Q: What is the target, and where does the binder sit? These are the starting sequences.

Target: MSCEYENILVALDGSKGGEVALKEAIEVAKRNDAHLDVLRVMDLNSLEYGGAGIALDGEQIYEIEHDSEEYLLELRRKAIQEAGLKPEQIRVHLRFGNPKLVIVEDFQPEYENDLIIVGSTGKNFLQRLVVGSVAAYVIRSARCDVLVARTKEEDVKE

Binder: MSVKEKIKEVRRLVDEMTVENADEGLKEIHYLVMQILFEIDKGNYPYYAAMIYDLRFNEMYDLVPESFEGFFKKYEN

Co-folded model of the target and the binder:
């Protein structure tokens, strides 16, 4: 009957699974009257341009950051205006680094999230309905509850 | 654009800044500075980005009800 969770974290990776996780996180935040942190971690190593961050230049970082800012701010606006979260319930964040370490070692302890929501699929080359490596690491290593939001093919909505 | 050219562009934007274009000019300067930081101090870039983007995103909603000092103290301690 009382709220189960107070500080929810959802990590986005730009995939469809991340979008499903976000929708679930908004609903959980509403039901619990909880704060929601929406985290986008840019994995410079996954770009693999001769050591990821070394191969990127400032113009590529600008484009990533500019696009991420537009996406995150629009996401926050929709969560408030369309989904009904209060403005003080939701914050959006952009981080750089190894996503699994940023989520588990840096962000969650600092923001004291008591629930992490992850998607069931990542942006891997197979695009399968599986738990990606970041989600798997979070499930194994997080010091709080983890909810896996599963992508269902029959739930594609137009 | 090289780091040196980005620095020149920052100086131009500062020199040309007016009350009418300050919001856009400061945004352009912000992104140039972030690009420079990435290129010359890549190892510390995650620290710069974490603090700066939390501040920017909250300022853009803001109307921020809470003190920015709370955010800065987290990163200073």
């Amino acid at each position: 009957m009382s709220c189960e969770y107070e500080n929810i974290l959802v990590a986005l990776d730009g995939s469809k699974g991340g979008e499903v996780a976000l929708k679930e996180a908004i609903e959980v935040a509403k039901r619990n009257d909880a704060h929601l942190d929406v985290l986008r971690v840019m994995d410079l190593n996954s770009l693999e341009y001769g050591g990821a961050g070394i191969a990127l230049d400032g113009e590529q970082i600008y484009e990533i950051e500019h696009d991420s800012e537009e996406y995150l701010l629009e996401l926050r606006r929709k969560a408030i205006q369309e989904a009904g979260l209060k403005p003080e319930q939701i914050r959006v964040h952009l981080r750089f680094g190894n996503p699994k370490l940023v989520i588990v070692e840096d962000f969650q302890p600092e923001y004291e999230n008591d629930l992490i929501i992850v998607g069931s699929t990542g942006k891997n080359f197979l695009q399968r309905l599986v738990v990606g490596s970041v989600a798997a690491y979070v499930i194994r290593s997080a010091r709080c509850d983890v909810l896996v939001a599963r992508t269902k093919e029959e739930d594609v909505k137009e | 654009m090289s780091v040196k050219e980005k620095i020149k562009e920052v100086r131009r934007l500062v020199d040309e800044m007016t009350v009418e274009n300050a919001d856009e000019g400061l945004k352009e300067i912000h992104y140039l500075v972030m690009q420079i930081l990435f290129e010359i101090d890549k190892g510390n870039y995650p620290y710069y980005a974490a603090m700066i983007y939390d501040l920017r995103f909250n300022e853009m909603y803001d109307l921020v009800p809470e003190s920015f000092e709370g955010f800065f103290k987290k990163y200073e301690n």

A: The target is a bacterial universal stress protein. The site spans a helical stretch from Gly58 to Arg76, a strand from Ile90 to Phe96, and nearby residues such as Leu44 and Tyr111. The binder, a 77-residue minibinder, meets it mainly with its second and third helices. All structures and binding effects here come from computation, not measurement.

Q: What does Pro46Phe do? This proline in the binder's third helix rests against target Phe96.

A: It is predicted to be very damaging, and no reliable binding pose emerges. The larger ring may not fit the interface as it is arranged here.

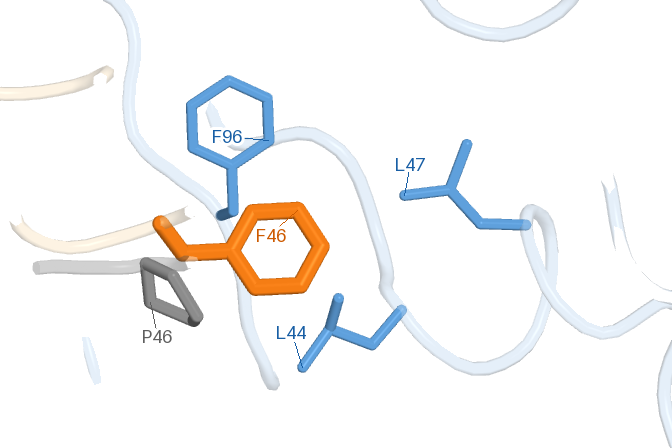
Pro46Phe near target Leu44, Leu47 and Phe96, with the old side chain gray, the new one orange and target residues blue. Throughout, dashed lines are the polar contacts of just the one model drawn; only those that persist from model to model count as bonds in the text.

Q: And Asp54Asn? Binder Asp54, in the same helix, hydrogen-bonds to target His93 and Tyr111 and forms a salt bridge with Arg95.

A: The variant is predicted to bind far more weakly, with no dependable pose. Asparagine keeps the shape but drops the charge, which suggests that pairing with Arg95 matters.

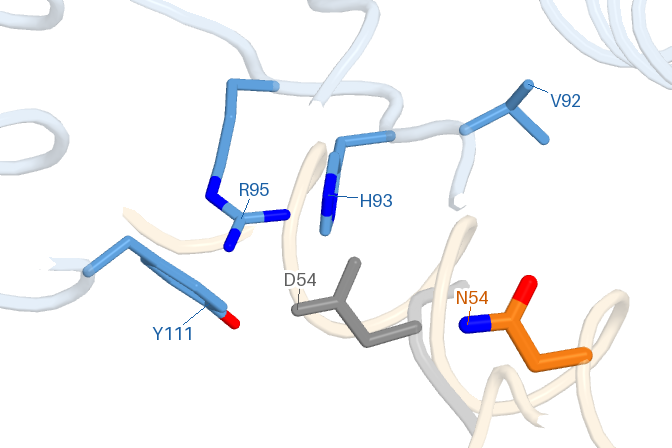
Asp54Asn, overlaid on the earlier pose, with target Val92, His93, Arg95 and Tyr111.

Q: What about Lys42Pro + Tyr53Asn, also in the third helix? Lys42 lies against target Ile54 and hydrogen-bonds to its backbone, while Tyr53 touches Leu94 and hydrogen-bonds to Glu65.

A: Together they are predicted to be severely damaging, leaving the binder's placement uncertain. Proline may disturb the helix and asparagine may be too short, but their effects cannot be separated.

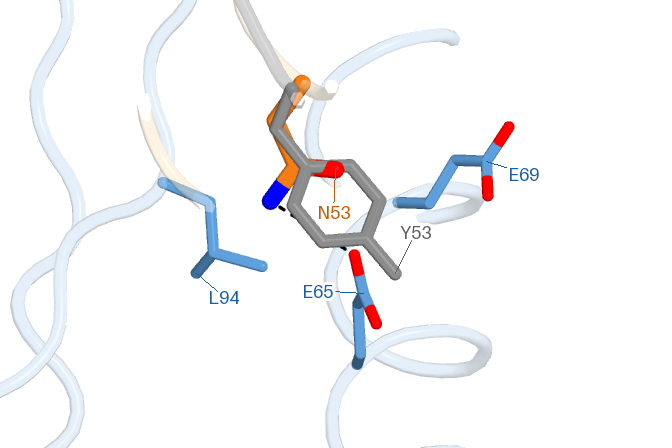
Tyr53Asn beside target Glu65, Glu69 and Leu94.

Q: Binder Met60 sits in a loop and has no lasting contact with the target. How does Met60Phe fare?

A: It is predicted to bind more weakly, and its pose is unreliable. The contacts offer no explanation, though a rigid ring may be awkward here.

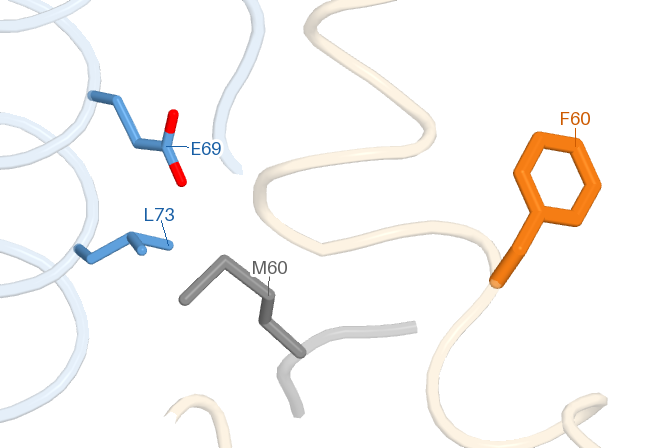
Met60Phe, overlaid on the earlier pose, with target Glu69 and Leu73.

Q: What happens with Met34Arg + Tyr53Gln? Met34, in the binder's second helix, only grazes target Glu65, and Tyr53 contacts Glu65 and Leu94.

A: This pair is predicted to bind more tightly and becomes the best design so far. Arg34 forms a salt bridge with Glu65 and lies against Gly58 and Tyr62, while Gln53 keeps only the Leu94 contact. Elsewhere, binder Phe38 gains contact with Gly58, and binder Tyr31 lets go of Tyr62, His66 and Glu69. The new charge pair plausibly helps, but neither mutation is tested alone.

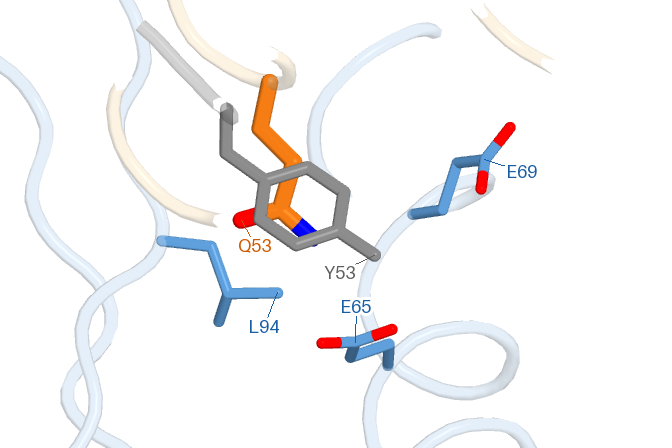
Tyr53Gln with target Glu65, Glu69 and Leu94.

Q: In that design, binder Lys42 hydrogen-bonds to the backbone of target Leu56. What does Lys42Gln do?

A: It is predicted to be tolerated, with essentially no change, and is not carried forward. Glutamine only brushes Leu56, so the hydrogen bond seems to contribute little.

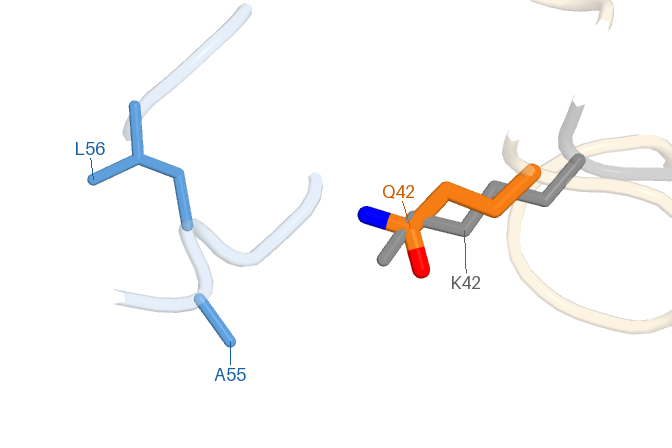
Lys42Gln near target Ala55 and Leu56.

Q: And Phe38Tyr? That ring on the binder's second helix rests on target Asp57, Gly58 and Ile61.

A: The mutation is predicted to be damaging. Tyrosine touches the same residues, so the contacts do not account for it. Its hydroxyl may be costly to bury without a partner.

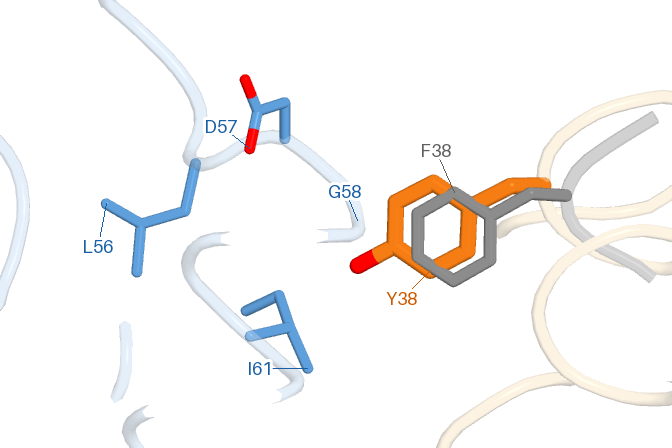
Phe38Tyr with target Leu56, Asp57, Gly58 and Ile61.

Q: How about Phe38Leu + Gln53His, changing that same ring and the glutamine that touches target Leu94?

A: The design is predicted to bind more weakly. Leu38 reaches only Ile61, while His53 keeps Leu94 and adds a hydrogen bond to Glu69. Binder Arg34 loses Gly58, and Lys42 loses its bond to Leu56. Reduced coverage around Gly58 may outweigh the new bond, though either mutation could be responsible.

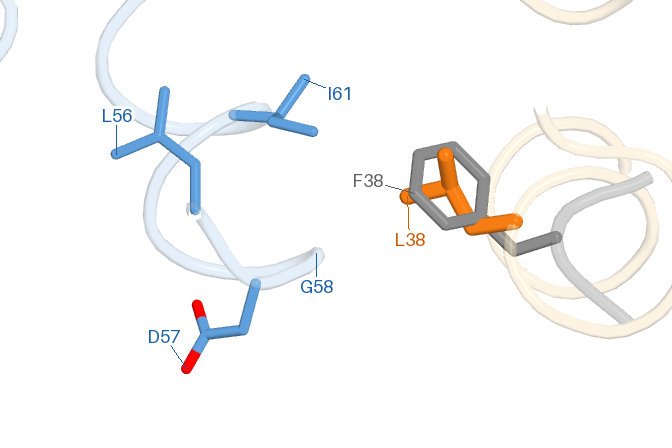
Phe38Leu with target Leu56, Asp57, Gly58 and Ile61.

Q: Binder Ala50, in the third helix, sits against target Arg95. What comes of Ala50Val?

A: It is predicted to be highly damaging, with no convincing pose. There may be room for little more than a methyl group, and branched valine also suits helices less well.

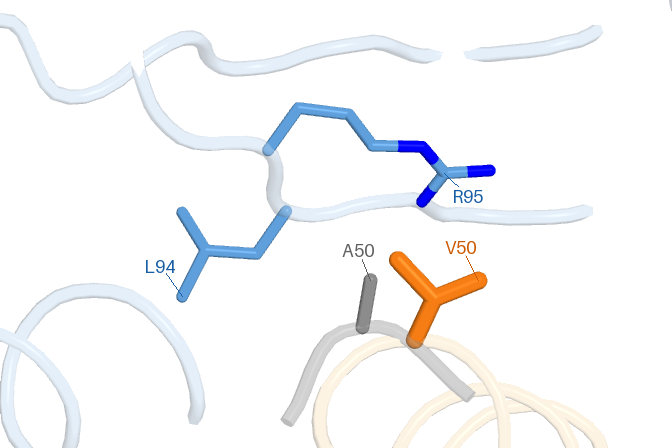
Ala50Val beside target Leu94 and Arg95.

Q: And Ala50Glu + Asp54His? Both original residues contact target Arg95, and Asp54 also bonds to His93 and Tyr111.

A: This variant is predicted to bind much more weakly, and its position is unresolved. Moving the negative charge to position 50 apparently cannot replace Asp54. Crowding and a lost salt bridge could both contribute, in keeping with the single mutations at these positions.

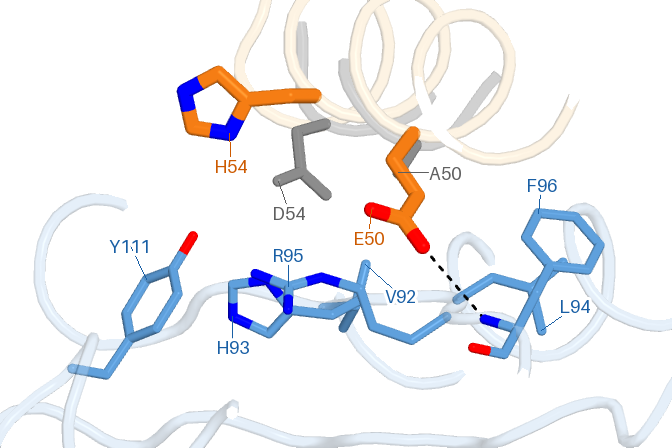
Ala50Glu + Asp54His with target Val92, His93, Leu94, Arg95, Phe96 and Tyr111.

Q: What does His30Lys do? This histidine in the binder's second helix makes only glancing contact with target Glu65.

A: It is predicted to be strongly damaging, and no trustworthy pose remains. So light a contact does not explain this, especially as lysine might be expected to suit the nearby glutamates.

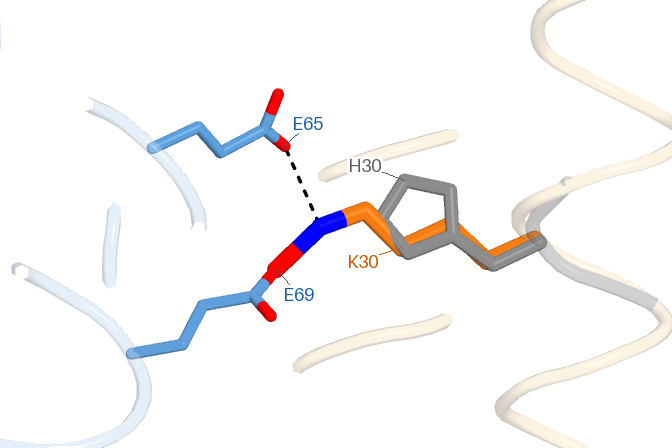
His30Lys near target Glu65 and Glu69.

Q: What about His30Lys + Lys42Pro, which alters both that contact and the bond to target Leu56's backbone?

A: The pair is predicted to bind far more weakly, again without a settled pose. His30Lys does that alone, so little can be learned about the proline.

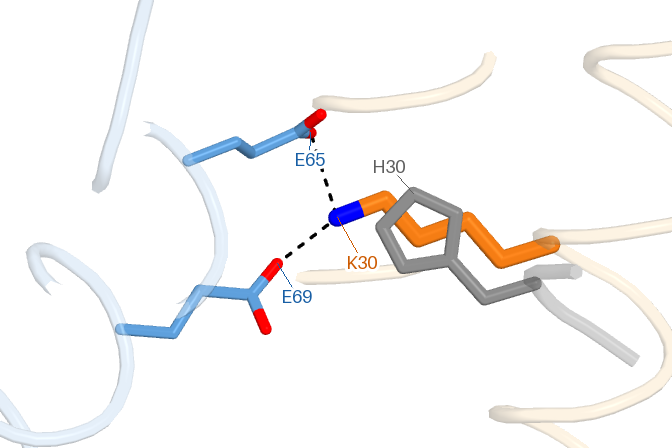
His30Lys, from the double mutant, with target Glu65 and Glu69.

Q: How does Met60Leu fare, at the loop position where methionine has no steady target contact?

A: It is predicted to be advantageous and gives the new best design so far. Leu60 nestles against target Arg91. A compact, branched side chain may fit there better than flexible methionine or bulky phenylalanine, although phenylalanine is tested only in the starting design.

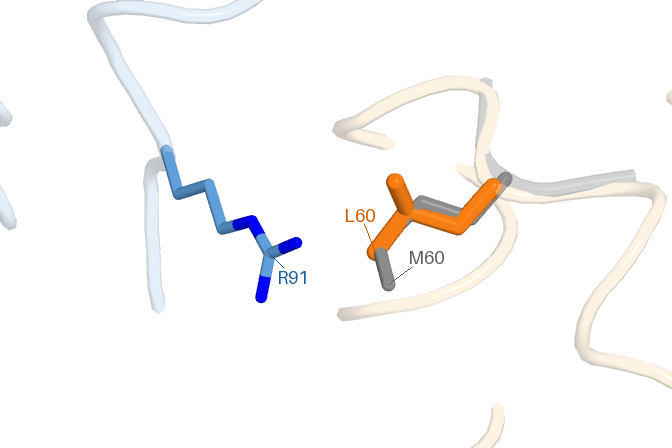
Met60Leu beside target Arg91.

Q: And Lys4Glu + Pro46Phe? Lys4 is in the binder's first helix, and at this stage neither it nor Pro46 keeps up contact with the target.

A: The combination is predicted to bind more tightly, and both mutations are kept. Glu4 stays clear of the target, while Phe46 settles among Leu44, Ile61 and Phe96, a hydrophobic patch suited to an aromatic ring. That is a plausible source of the gain, yet Pro46Phe alone is predicted to be very damaging in the starting design. The intervening mutations may make room for it, or Glu4 may help indirectly.

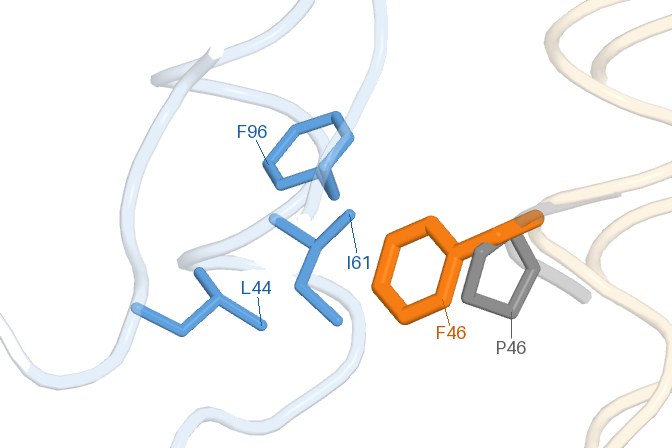
Pro46Phe with target Leu44, Ile61 and Phe96.

Q: What about Phe57Lys + Asn58Trp in the binder's third helix? Phe57 lies against target Glu69, Leu72, Leu73 and Val92, while Asn58 touches Arg91 and hydrogen-bonds to the Val92 backbone.

A: They are predicted to be severely damaging, with no credible pose. Lysine would put a charge into a largely hydrophobic pocket, and tryptophan probably cannot keep the backbone bond. Either could be the cause.

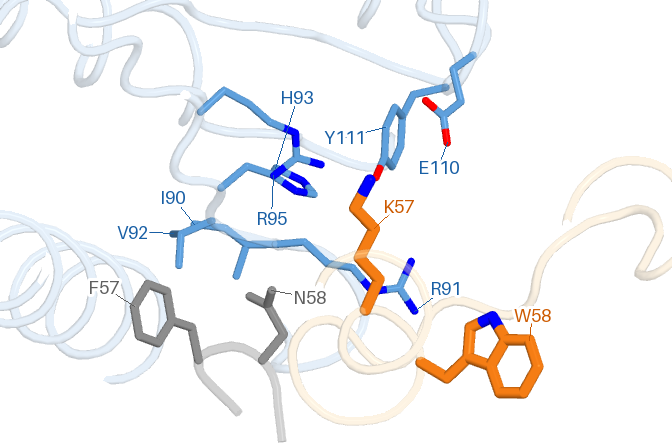
Phe57Lys + Asn58Trp, overlaid on the earlier pose, with target Ile90, Arg91, Val92, His93, Arg95, Glu110 and Tyr111.

Q: And Arg34Gln + Tyr45Trp? Binder Arg34 touches target Tyr62 and forms a salt bridge with Glu65, to which binder Tyr45 also hydrogen-bonds.

A: The result is predicted to bind much more weakly. Gln34 holds Glu65 by just a neutral hydrogen bond, Trp45 touches Ile61 instead of Glu65, and binder Phe46 loses Ile61. A looser hold on Glu65 and crowding by tryptophan are both possible reasons.

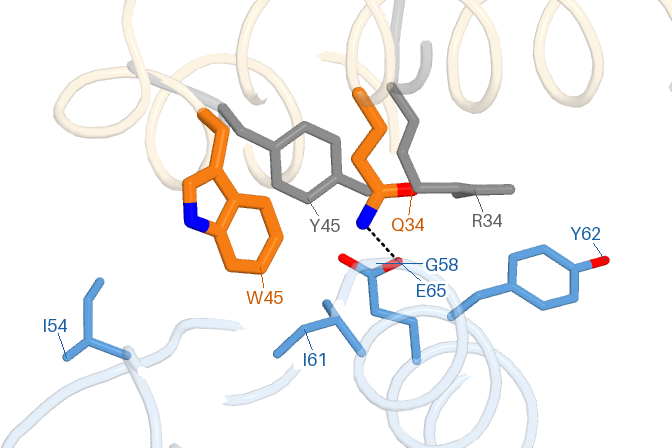
Arg34Gln + Tyr45Trp with target Ile54, Gly58, Ile61, Tyr62 and Glu65.

Q: Which design comes out best overall?

A: The one carrying Lys4Glu + Met34Arg + Pro46Phe + Tyr53Gln + Met60Leu. It is predicted to bind far more tightly than the starting design, with a confidently modelled interface.

Its sequence is: MSVEEKIKEVRRLVDEMTVENADEGLKEIHYLVRQILFEIDKGNYFYYAAMIQDLRFNELYDLVPESFEGFFKKYEN

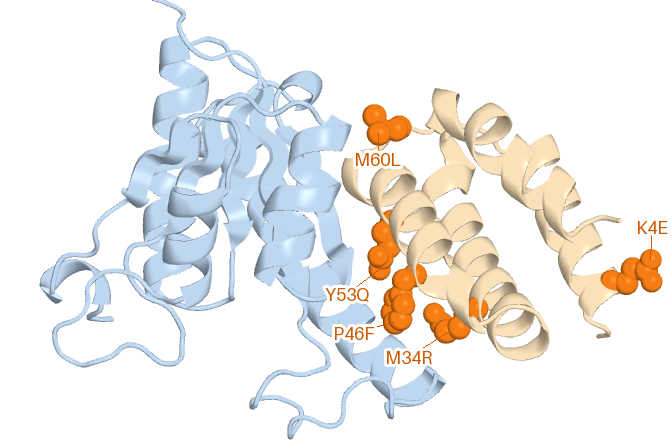
The whole final complex, with the target pale blue, the binder pale orange and side chains that differ from the start as orange spheres.

Q: What does this target want from a binder?

A: The predictions favor matched charges alongside well-fitted hydrophobic groups. Binder Asp54 pairs with target Arg95 and bonds to His93 and Tyr111, and even asparagine is a poor substitute. Binder Arg34 and Tyr45 hold target Glu65, while Arg56, never varied, pairs with Glu69.

Phenylalanine is favored at binder position 38 over target Gly58, at 57 against Leu72, Leu73 and Val92, and, in the later design, at 46 against Leu44, Ile61 and Phe96. Along the target strand, the binder does best with a small alanine at 50, a backbone-bonding asparagine at 58 and leucine at 60. The support for positions 34, 45, 46, 57 and 58 comes from paired mutations, so it is less certain.

The predictions argue against enlarging Ala50, neutralizing Asp54, adding a hydroxyl to Phe38, or placing lysine at 30 or phenylalanine at 60. Position 46 adds a caution: a side chain disfavored in one design can be part of a predicted gain once other residues change.